# A nanobody against UPF0102 protein HY280_03645

The target is UPF0102 protein HY280_03645 from Nitrospinota bacterium.

Target sequence: MFEFLKKFKQKALVYGKSSEKTAEKYLRKKGYKIVETNYRCKKGEIDIIALHKKYLVFCEVKARRNQTYGSALEAVTPSKIRKIRLTAEDYLLKKNLKDADCRFDVLTIDETPDGTRMELITNAF

Starting nanobody, numbered sequentially along the chain: QVQLVESGGGLVQAGGSLRLSCAASGFTVSPYNMAWYRQAPGKEREWVAAIRIDDGSIKYADSVKGRFTISRDNAKNTVYLQMNSLKPEDTAVYYCYVFADKFYWGQGTQVTVSA

Folding the sequences together gives this model.
Amino acid sequence: MFEFLKKFKQKALVYGKSSEKTAEKYLRKKGYKIVETNYRCKKGEIDIIALHKKYLVFCEVKARRNQTYGSALEAVTPSKIRKIRLTAEDYLLKKNLKDADCRFDVLTIDETPDGTRMELITNAF
Amino acid sequence: QVQLVESGGGLVQAGGSLRLSCAASGFTVSPYNMAWYRQAPGKEREWVAAIRIDDGSIKYADSVKGRFTISRDNAKNTVYLQMNSLKPEDTAVYYCYVFADKFYWGQGTQVTVSA
Repeated sequence: MFEFLKKFKQKALVYGKSSEKTAEKYLRKKGYKIVETNYRCKKGEIDIIALHKKYLVFCEVKARRNQTYGSALEAVTPSKIRKIRLTAEDYLLKKNLKDADCRFDVLTIDETPDGTRMELITNAF
Repeated sequence: QVQLVESGGGLVQAGGSLRLSCAASGFTVSPYNMAWYRQAPGKEREWVAAIRIDDGSIKYADSVKGRFTISRDNAKNTVYLQMNSLKPEDTAVYYCYVFADKFYWGQGTQVTVSA
């Protein structure tokens, strides 16, 4: 659950669960039904698990207003993507959902002078 | 710096074909995923097709299965979208998308399918 916290260089932000609640509200407005948040297993973590149309969706949330360790926001690396995919497989097996149509989405949350901007990329990886 | 250059759009009659190309350059890390999205007037951008680079797997949106084919040329870091049996509903701006260290979008290429 904790690893959205990413830094925008210019200011210290307070974040964490607030960013997840904002993401959940946005996804619900887009027709997603939130099933579970912050799923973890030995292989990794998934921020949000939801239903959207015929898909079981695994959503990564990237926020640009937080500075968890006083450093810049981390990029999504091939290693992190692999961990997300392995964690999704663990979820499917544990829930007996191996036949589900799956999708991996990304939701970015940026704080700008004009307010909060969000971008949803379906099938991002 | 990263550049995505789309080409191949245009005007075509229903039932016709077009081939889109997207040349990607300037990446400092290998792309993970290359895809096509499209946006029709007044609608949200929607995903069309994708290739995962690590295992070569390919996926299509239901609306284009059997009509569109995505492919890539790893040597040129280029992705293609062959669009056959085009319908007026396929009219949109088509965007190249690359996910690597972050997500990158091309400028888009217009596809117009007349009845």

All structures and binding outcomes here are computed predictions, and none comes from an assay.

## CDR1, CDR3 and the target's C-terminal loop

If N33Y, in the binder's CDR1, is tested, it should come out far ahead of the starting design. N33 only hydrogen-bonds to the backbone of target A124. Y33 bonds to the backbone of target N123 instead and rests against N123, A124 and F125. The ring probably helps by covering loop surface that a small amide leaves open. This mutant becomes the incumbent.

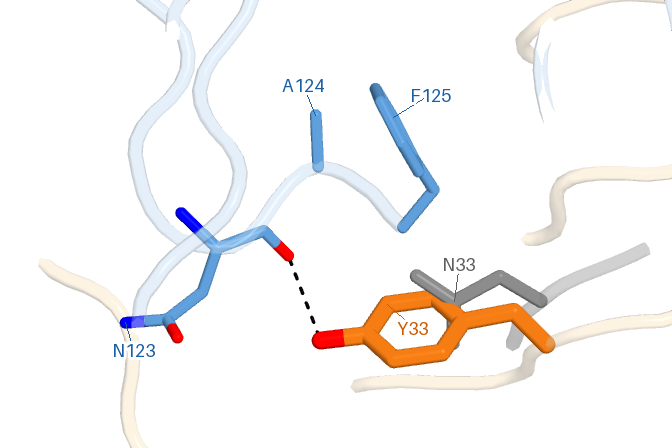
N33Y near target N123, A124 and F125, with the old side chain gray, the new one orange and target residues blue. These views use one predicted model apiece and draw its polar contacts as dashes; the text counts only contacts that most of the models share.

According to the prediction, Y33W with F99E, in CDR3, makes the binder much worse at holding the target. The pose changes. W33 leaves the terminal loop for target L73 and D110, while E99 trades phenylalanine's packing on target I81 and F125 for a salt bridge with R64. These new contacts evidently fail to replace the old.

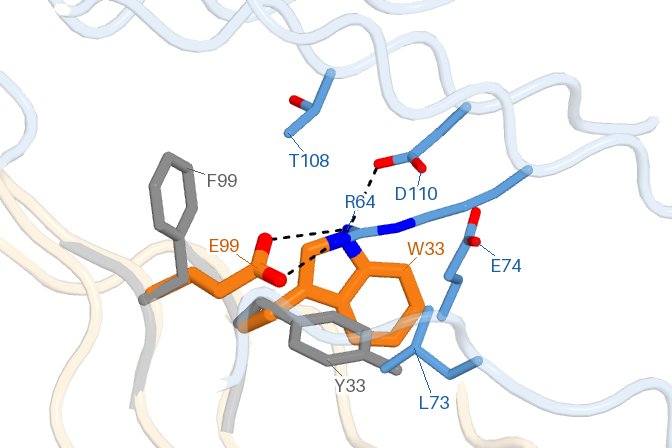
Y33W and F99E near target R64, L73 and D110, with the old binder laid onto the new pose.

Carrying Y32E and Y97D, the binder is predicted to bind far worse than the incumbent, and has no reliable pose. In the incumbent, Y32 touches target P78, and Y97, in CDR3, lies against target I121 and A124 and bonds to the A124 backbone. Carboxylates are probably poor substitutes beside these nonpolar residues.

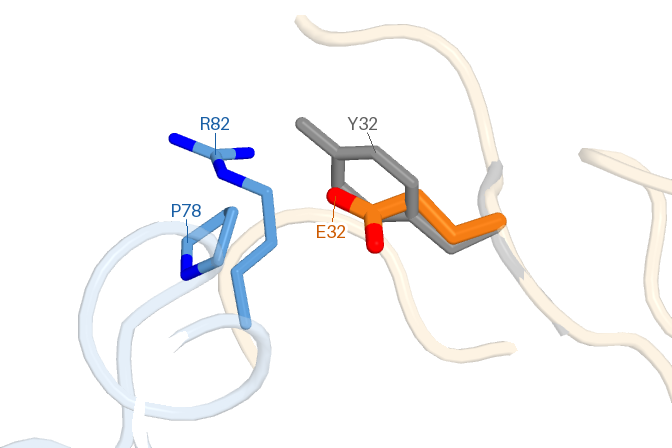
Y32E near target P78 and R82, with the mutant laid onto the earlier design's pose.

Scoring Y33R suggests much poorer binding to the target. The mutant cannot be placed with confidence, so no new contacts can be read. A flexible, charged chain seems a poor replacement for the neutral ring lying on target N123, A124 and F125.

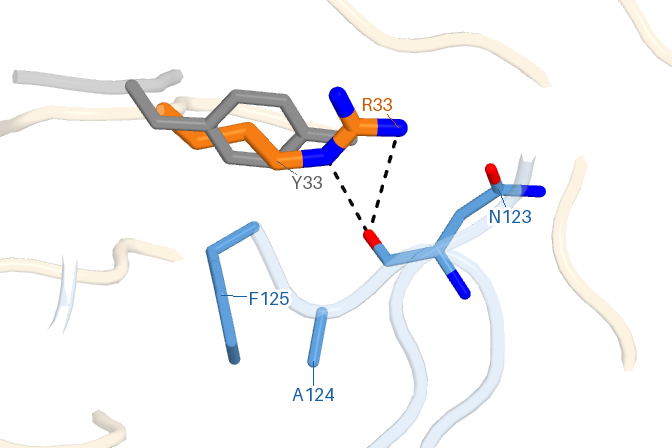
Y33R near target N123, A124 and F125.

The binder bearing Y33H and Y97Q falls far short of the incumbent in the prediction, again without a dependable pose. Both tyrosines flanking target A124 become smaller and more polar, which plausibly weakens packing, though their effects cannot be separated.

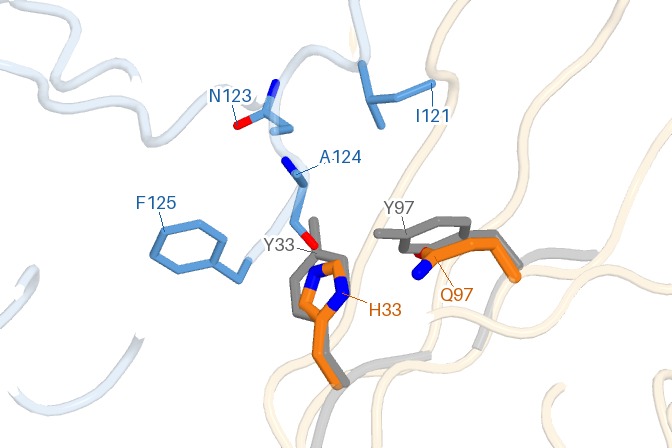
Y33H and Y97Q near target I121, N123, A124 and F125.

If Y33F with F99R is tested, it should land well behind the incumbent. Its placement is uncertain. F33 lacks the hydroxyl for bonding to the target's N123 backbone, and R99 brings charge where phenylalanine meets target I81 and F125. Either could be costly.

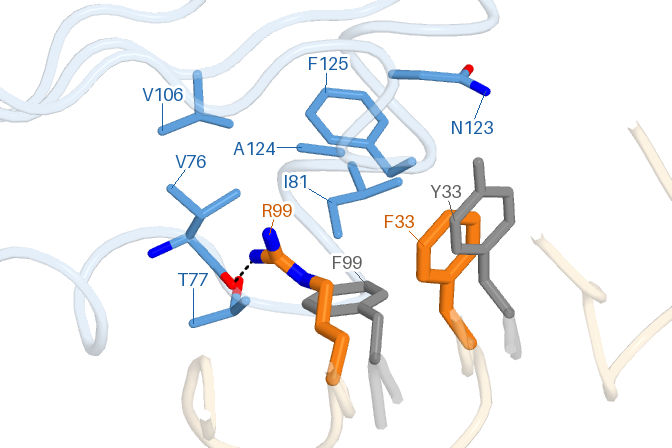
F99R and Y33F near target V76, I81, N123 and F125.

According to the prediction, Y97F with F99L leaves the binder far less able to hold the target. F97 keeps target I121 but loses both the packing and the hydrogen bond at A124. L99 keeps target I81 but loses F125. Together they appear to loosen the grip on the terminal loop.

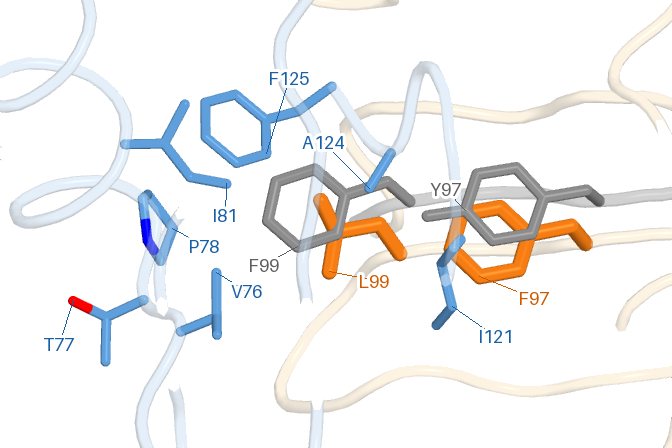
F99L and Y97F near target I81, I121, A124 and F125.

## CDR2, CDR3 and the surface around target R85 and V106

Carrying R52E and F103D, the binder is expected to bind much worse than the incumbent, and no trustworthy pose emerges. R52, in CDR2, lies against target R85 despite their like charges and bonds to the F125 backbone. Reversing its charge looks attractive but gives up that hydrogen-bond donor. Meanwhile, D103, in CDR3, puts an acid where phenylalanine covers hydrophobic target V76, V106 and I121.

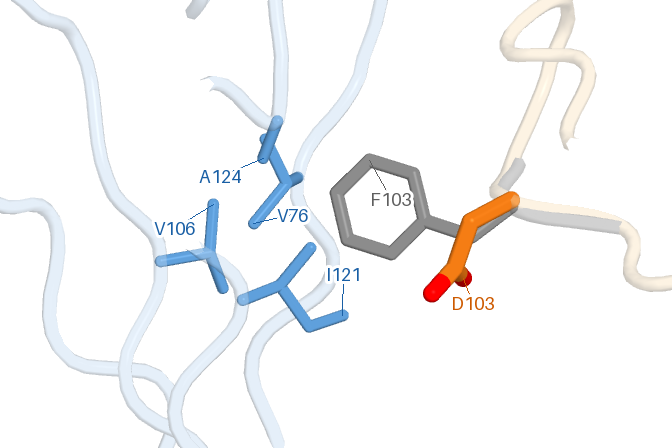
F103D near target V76, V106 and I121, with the mutant laid onto the earlier design's pose.

Scoring R52D with I58T suggests far weaker binding, with the pose unresolved. I58, also in CDR2, has no steady target contact to lose. Suspicion therefore falls on losing R52's reach to target R85 and F125, although the threonine could affect the binder's own structure.

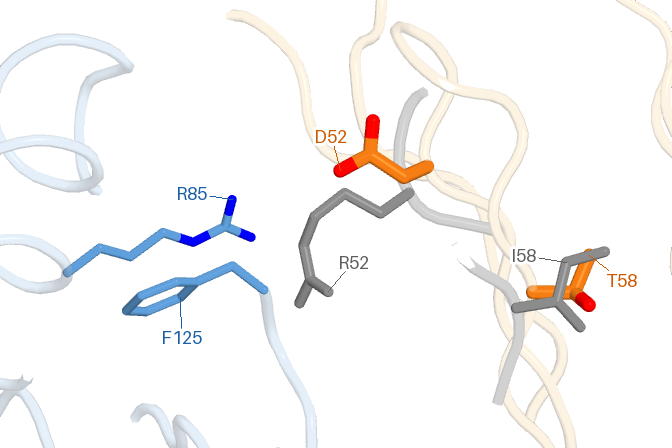
R52D and I58T near target R85 and F125.

The binder bearing F99M and F103M outperforms the incumbent in the prediction. M99 only grazes target V76, I81, A124 and F125, and M103 keeps just V106 of phenylalanine's partners. Elsewhere, binder Y32 gains a hydrogen bond to the target's V76 backbone and packs against T77. Flexible, nonpolar methionines may let the neighboring loop settle, since their own contacts do not explain the gain. Both edits carry forward.

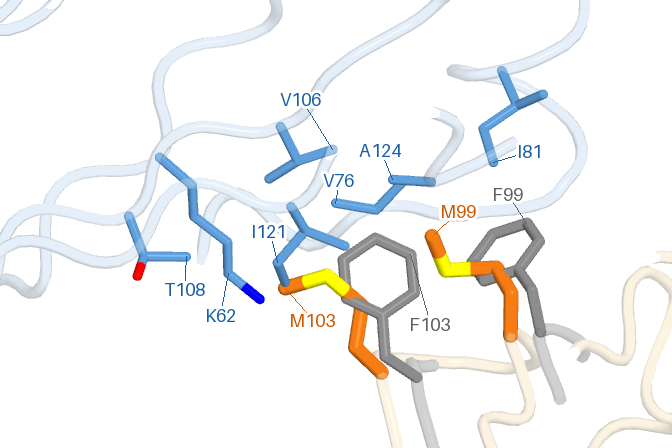
F103M and F99M near target V76, I81, V106 and I121.

## The binder's loops along target L73 to I81 and A124

If Y32I with K102Y is tested, it should come out ahead of the incumbent. I32 gives up tyrosine's contacts with target V76 and T77 but stays against P78 and I81, which suit a branched hydrocarbon. In CDR3, Y102 brushes target L73, whereas lysine has no steady partner. Neither edit can be credited alone, and the pair joins the incumbent.

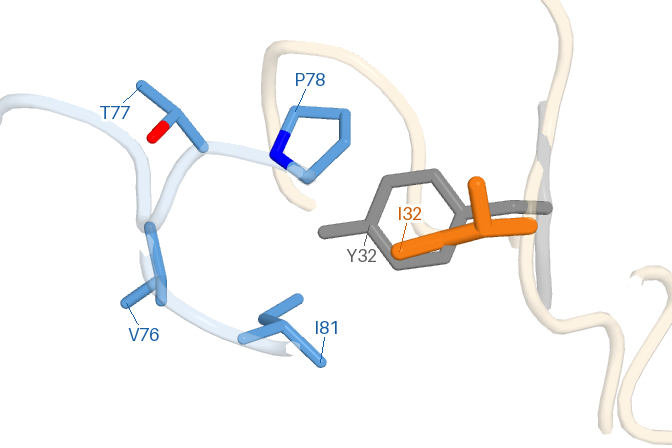
Y32I near target V76, T77, P78 and I81.

According to the prediction, Y97H makes the binder much worse at holding the target. Tyrosine packs and hydrogen-bonds at target A124, which histidine scarcely reaches. The salt bridge from binder D54 to target R85 also disappears. The smaller, more polar ring probably fills this site too poorly to steady the interface.

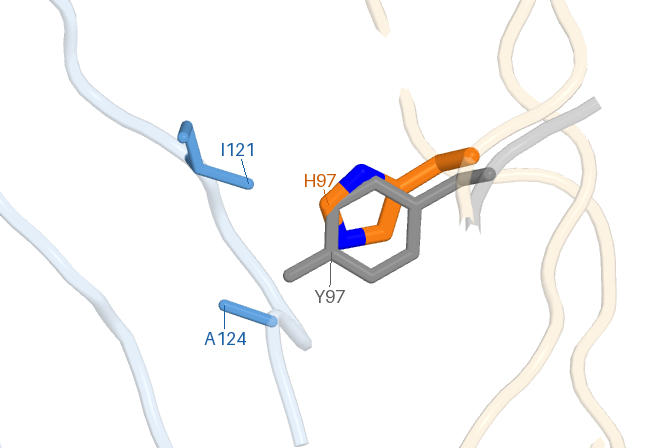
Y97H near target I121 and A124.

Carrying Y33F and D101E, the binder is predicted to bind far worse than the incumbent. F33 still lies on target A124 and F125 but loses the bond to the N123 backbone. In CDR3, E101 skims target A75 and V76 as aspartate does, but no longer P78. The missing hydroxyl is the likelier cause, though it is not isolated.

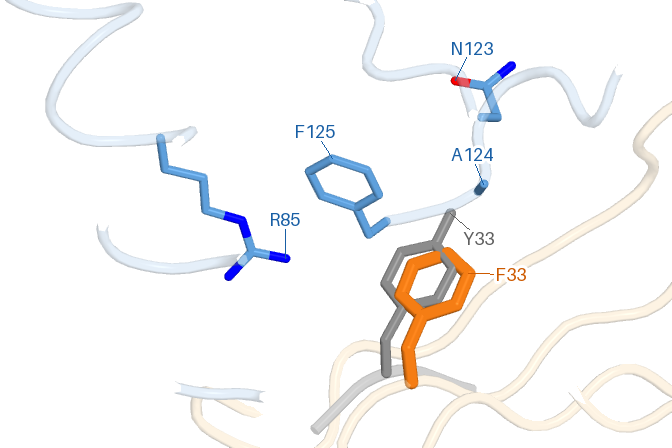
Y33F near target R85, N123, A124 and F125.

Scoring Y33I with D101W suggests much poorer binding, and yields no credible pose. Isoleucine offers neither the ring nor the hydroxyl that Y33 presents to the terminal loop. Tryptophan may also crowd target A75, V76 and P78, which D101 touches only lightly.

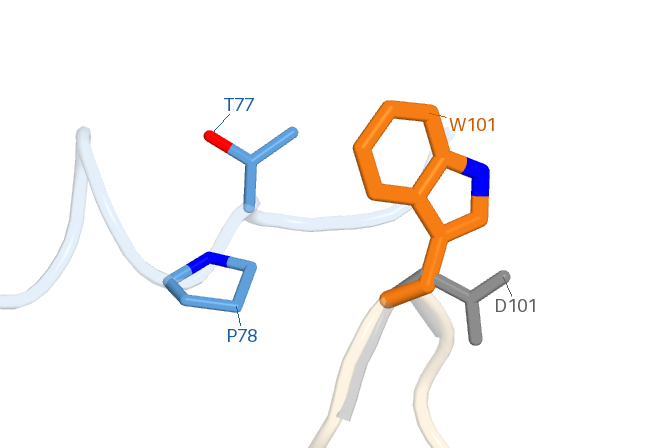
D101W near target T77 and P78, with the mutant laid onto the earlier design's pose.

The binder bearing I32G and Y97L badly underperforms the incumbent in the prediction, and its pose is uncertain. Glycine removes the side chain resting on target P78 and I81, while leucine removes the ring and hydroxyl at target A124. Packing probably suffers at both sites.

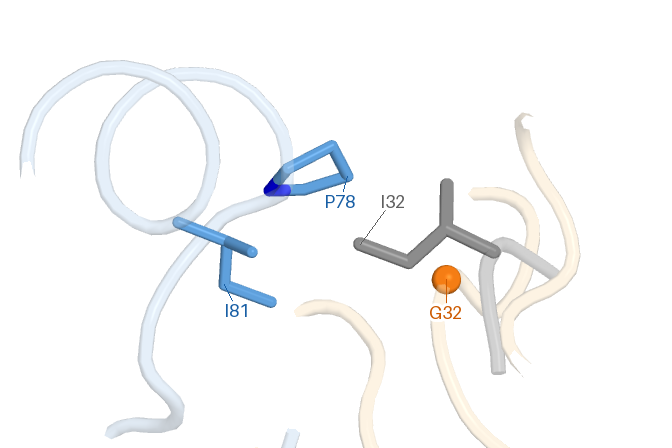
I32G near target P78 and I81.

If Y97R with Y102L is tested, it should finish far behind the incumbent. R97 lies against target I121 and A124 without tyrosine's hydrogen bond, and L102 grazes target A75 instead of L73. The disturbance spreads: binder I32 leaves target I81, binder R45 and D54 lose their salt bridges to target E119 and R85, and binder K65 approaches the like-charged target K54. Accommodating arginine at a nonpolar site may shift the whole binder.

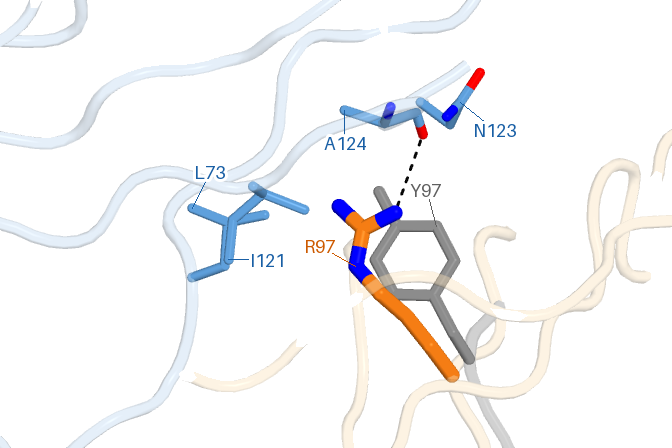
Y97R near target L73, I121, N123 and A124.

According to the prediction, Y33R, now on the updated incumbent, makes the binder far worse at holding the target. R33 preserves the bond to the target's N123 backbone and the packing on A124 and F125, and binder Y97 and M99 even gain packing. However, its charge sits near target R85, as binder R52's already does. Repulsion plausibly outweighs the preserved contacts.

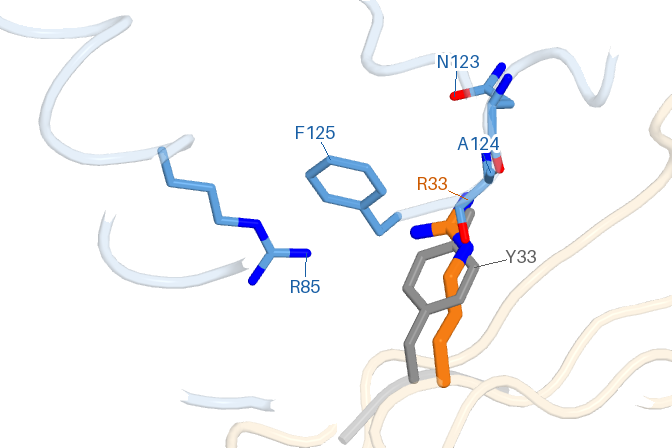
Y33R near target R85, N123, A124 and F125.

Carrying Y97F alone, the binder is predicted to bind about as well as the incumbent, which stays in place. F97 loses the hydrogen bond to target A124 but still packs there and adds I121. In this background, the ring appears to matter more than the hydroxyl. That hints at F99L as the liability in the earlier pairing, although the surrounding residues differ.

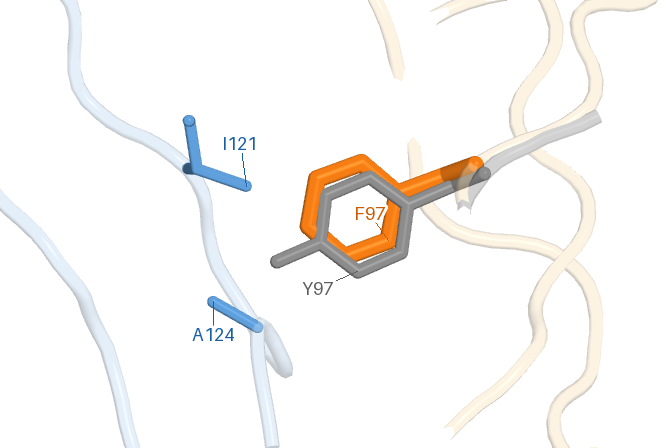
Y97F near target I121 and A124.

## The whole interface

The best design carries Y32I, N33Y, F99M, K102Y and F103M. It has a confidently modelled interface and is predicted to bind far better than the start.

Final sequence: QVQLVESGGGLVQAGGSLRLSCAASGFTVSPIYMAWYRQAPGKEREWVAAIRIDDGSIKYADSVKGRFTISRDNAKNTVYLQMNSLKPEDTAVYYCYVMADYMYWGQGTQVTVSA

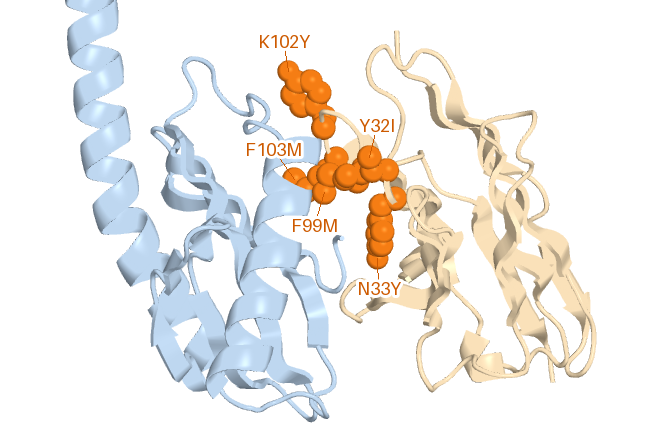
The final complex, with the target pale blue, the binder pale orange and side chains that differ from the start as orange spheres.

The predictions favor a binder that clasps the target's C-terminal stretch, I121 to F125, with aromatic rings. Binder position 33 does best with tyrosine, which combines packing, a backbone hydrogen bond and no charge near target R85. Position 97 wants a large, neutral ring against target A124, either tyrosine or phenylalanine.

Nonpolar side chains are favored alongside these: I32 against target P78 and I81, M99 against V76, I81 and F125, and M103 against V106 and I121. These edits, like the peripheral Y102, are supported only in pairs.

The unedited framework also contributes modelled contacts, with binder Y37, W47 and W105 on target I121 to N123. Around the edge, binder E44, R45 and D62, plus D54 in CDR2, form salt bridges with target K30, E119, K54 and R85, respectively.

The predictions argue against arginine at binder position 33 and histidine at 97. With less certainty, because the edits come in pairs, they also disfavor charge at 32, 97, 99 or 103, glycine at 32, removal of the Y33 hydroxyl, and acids in place of R52.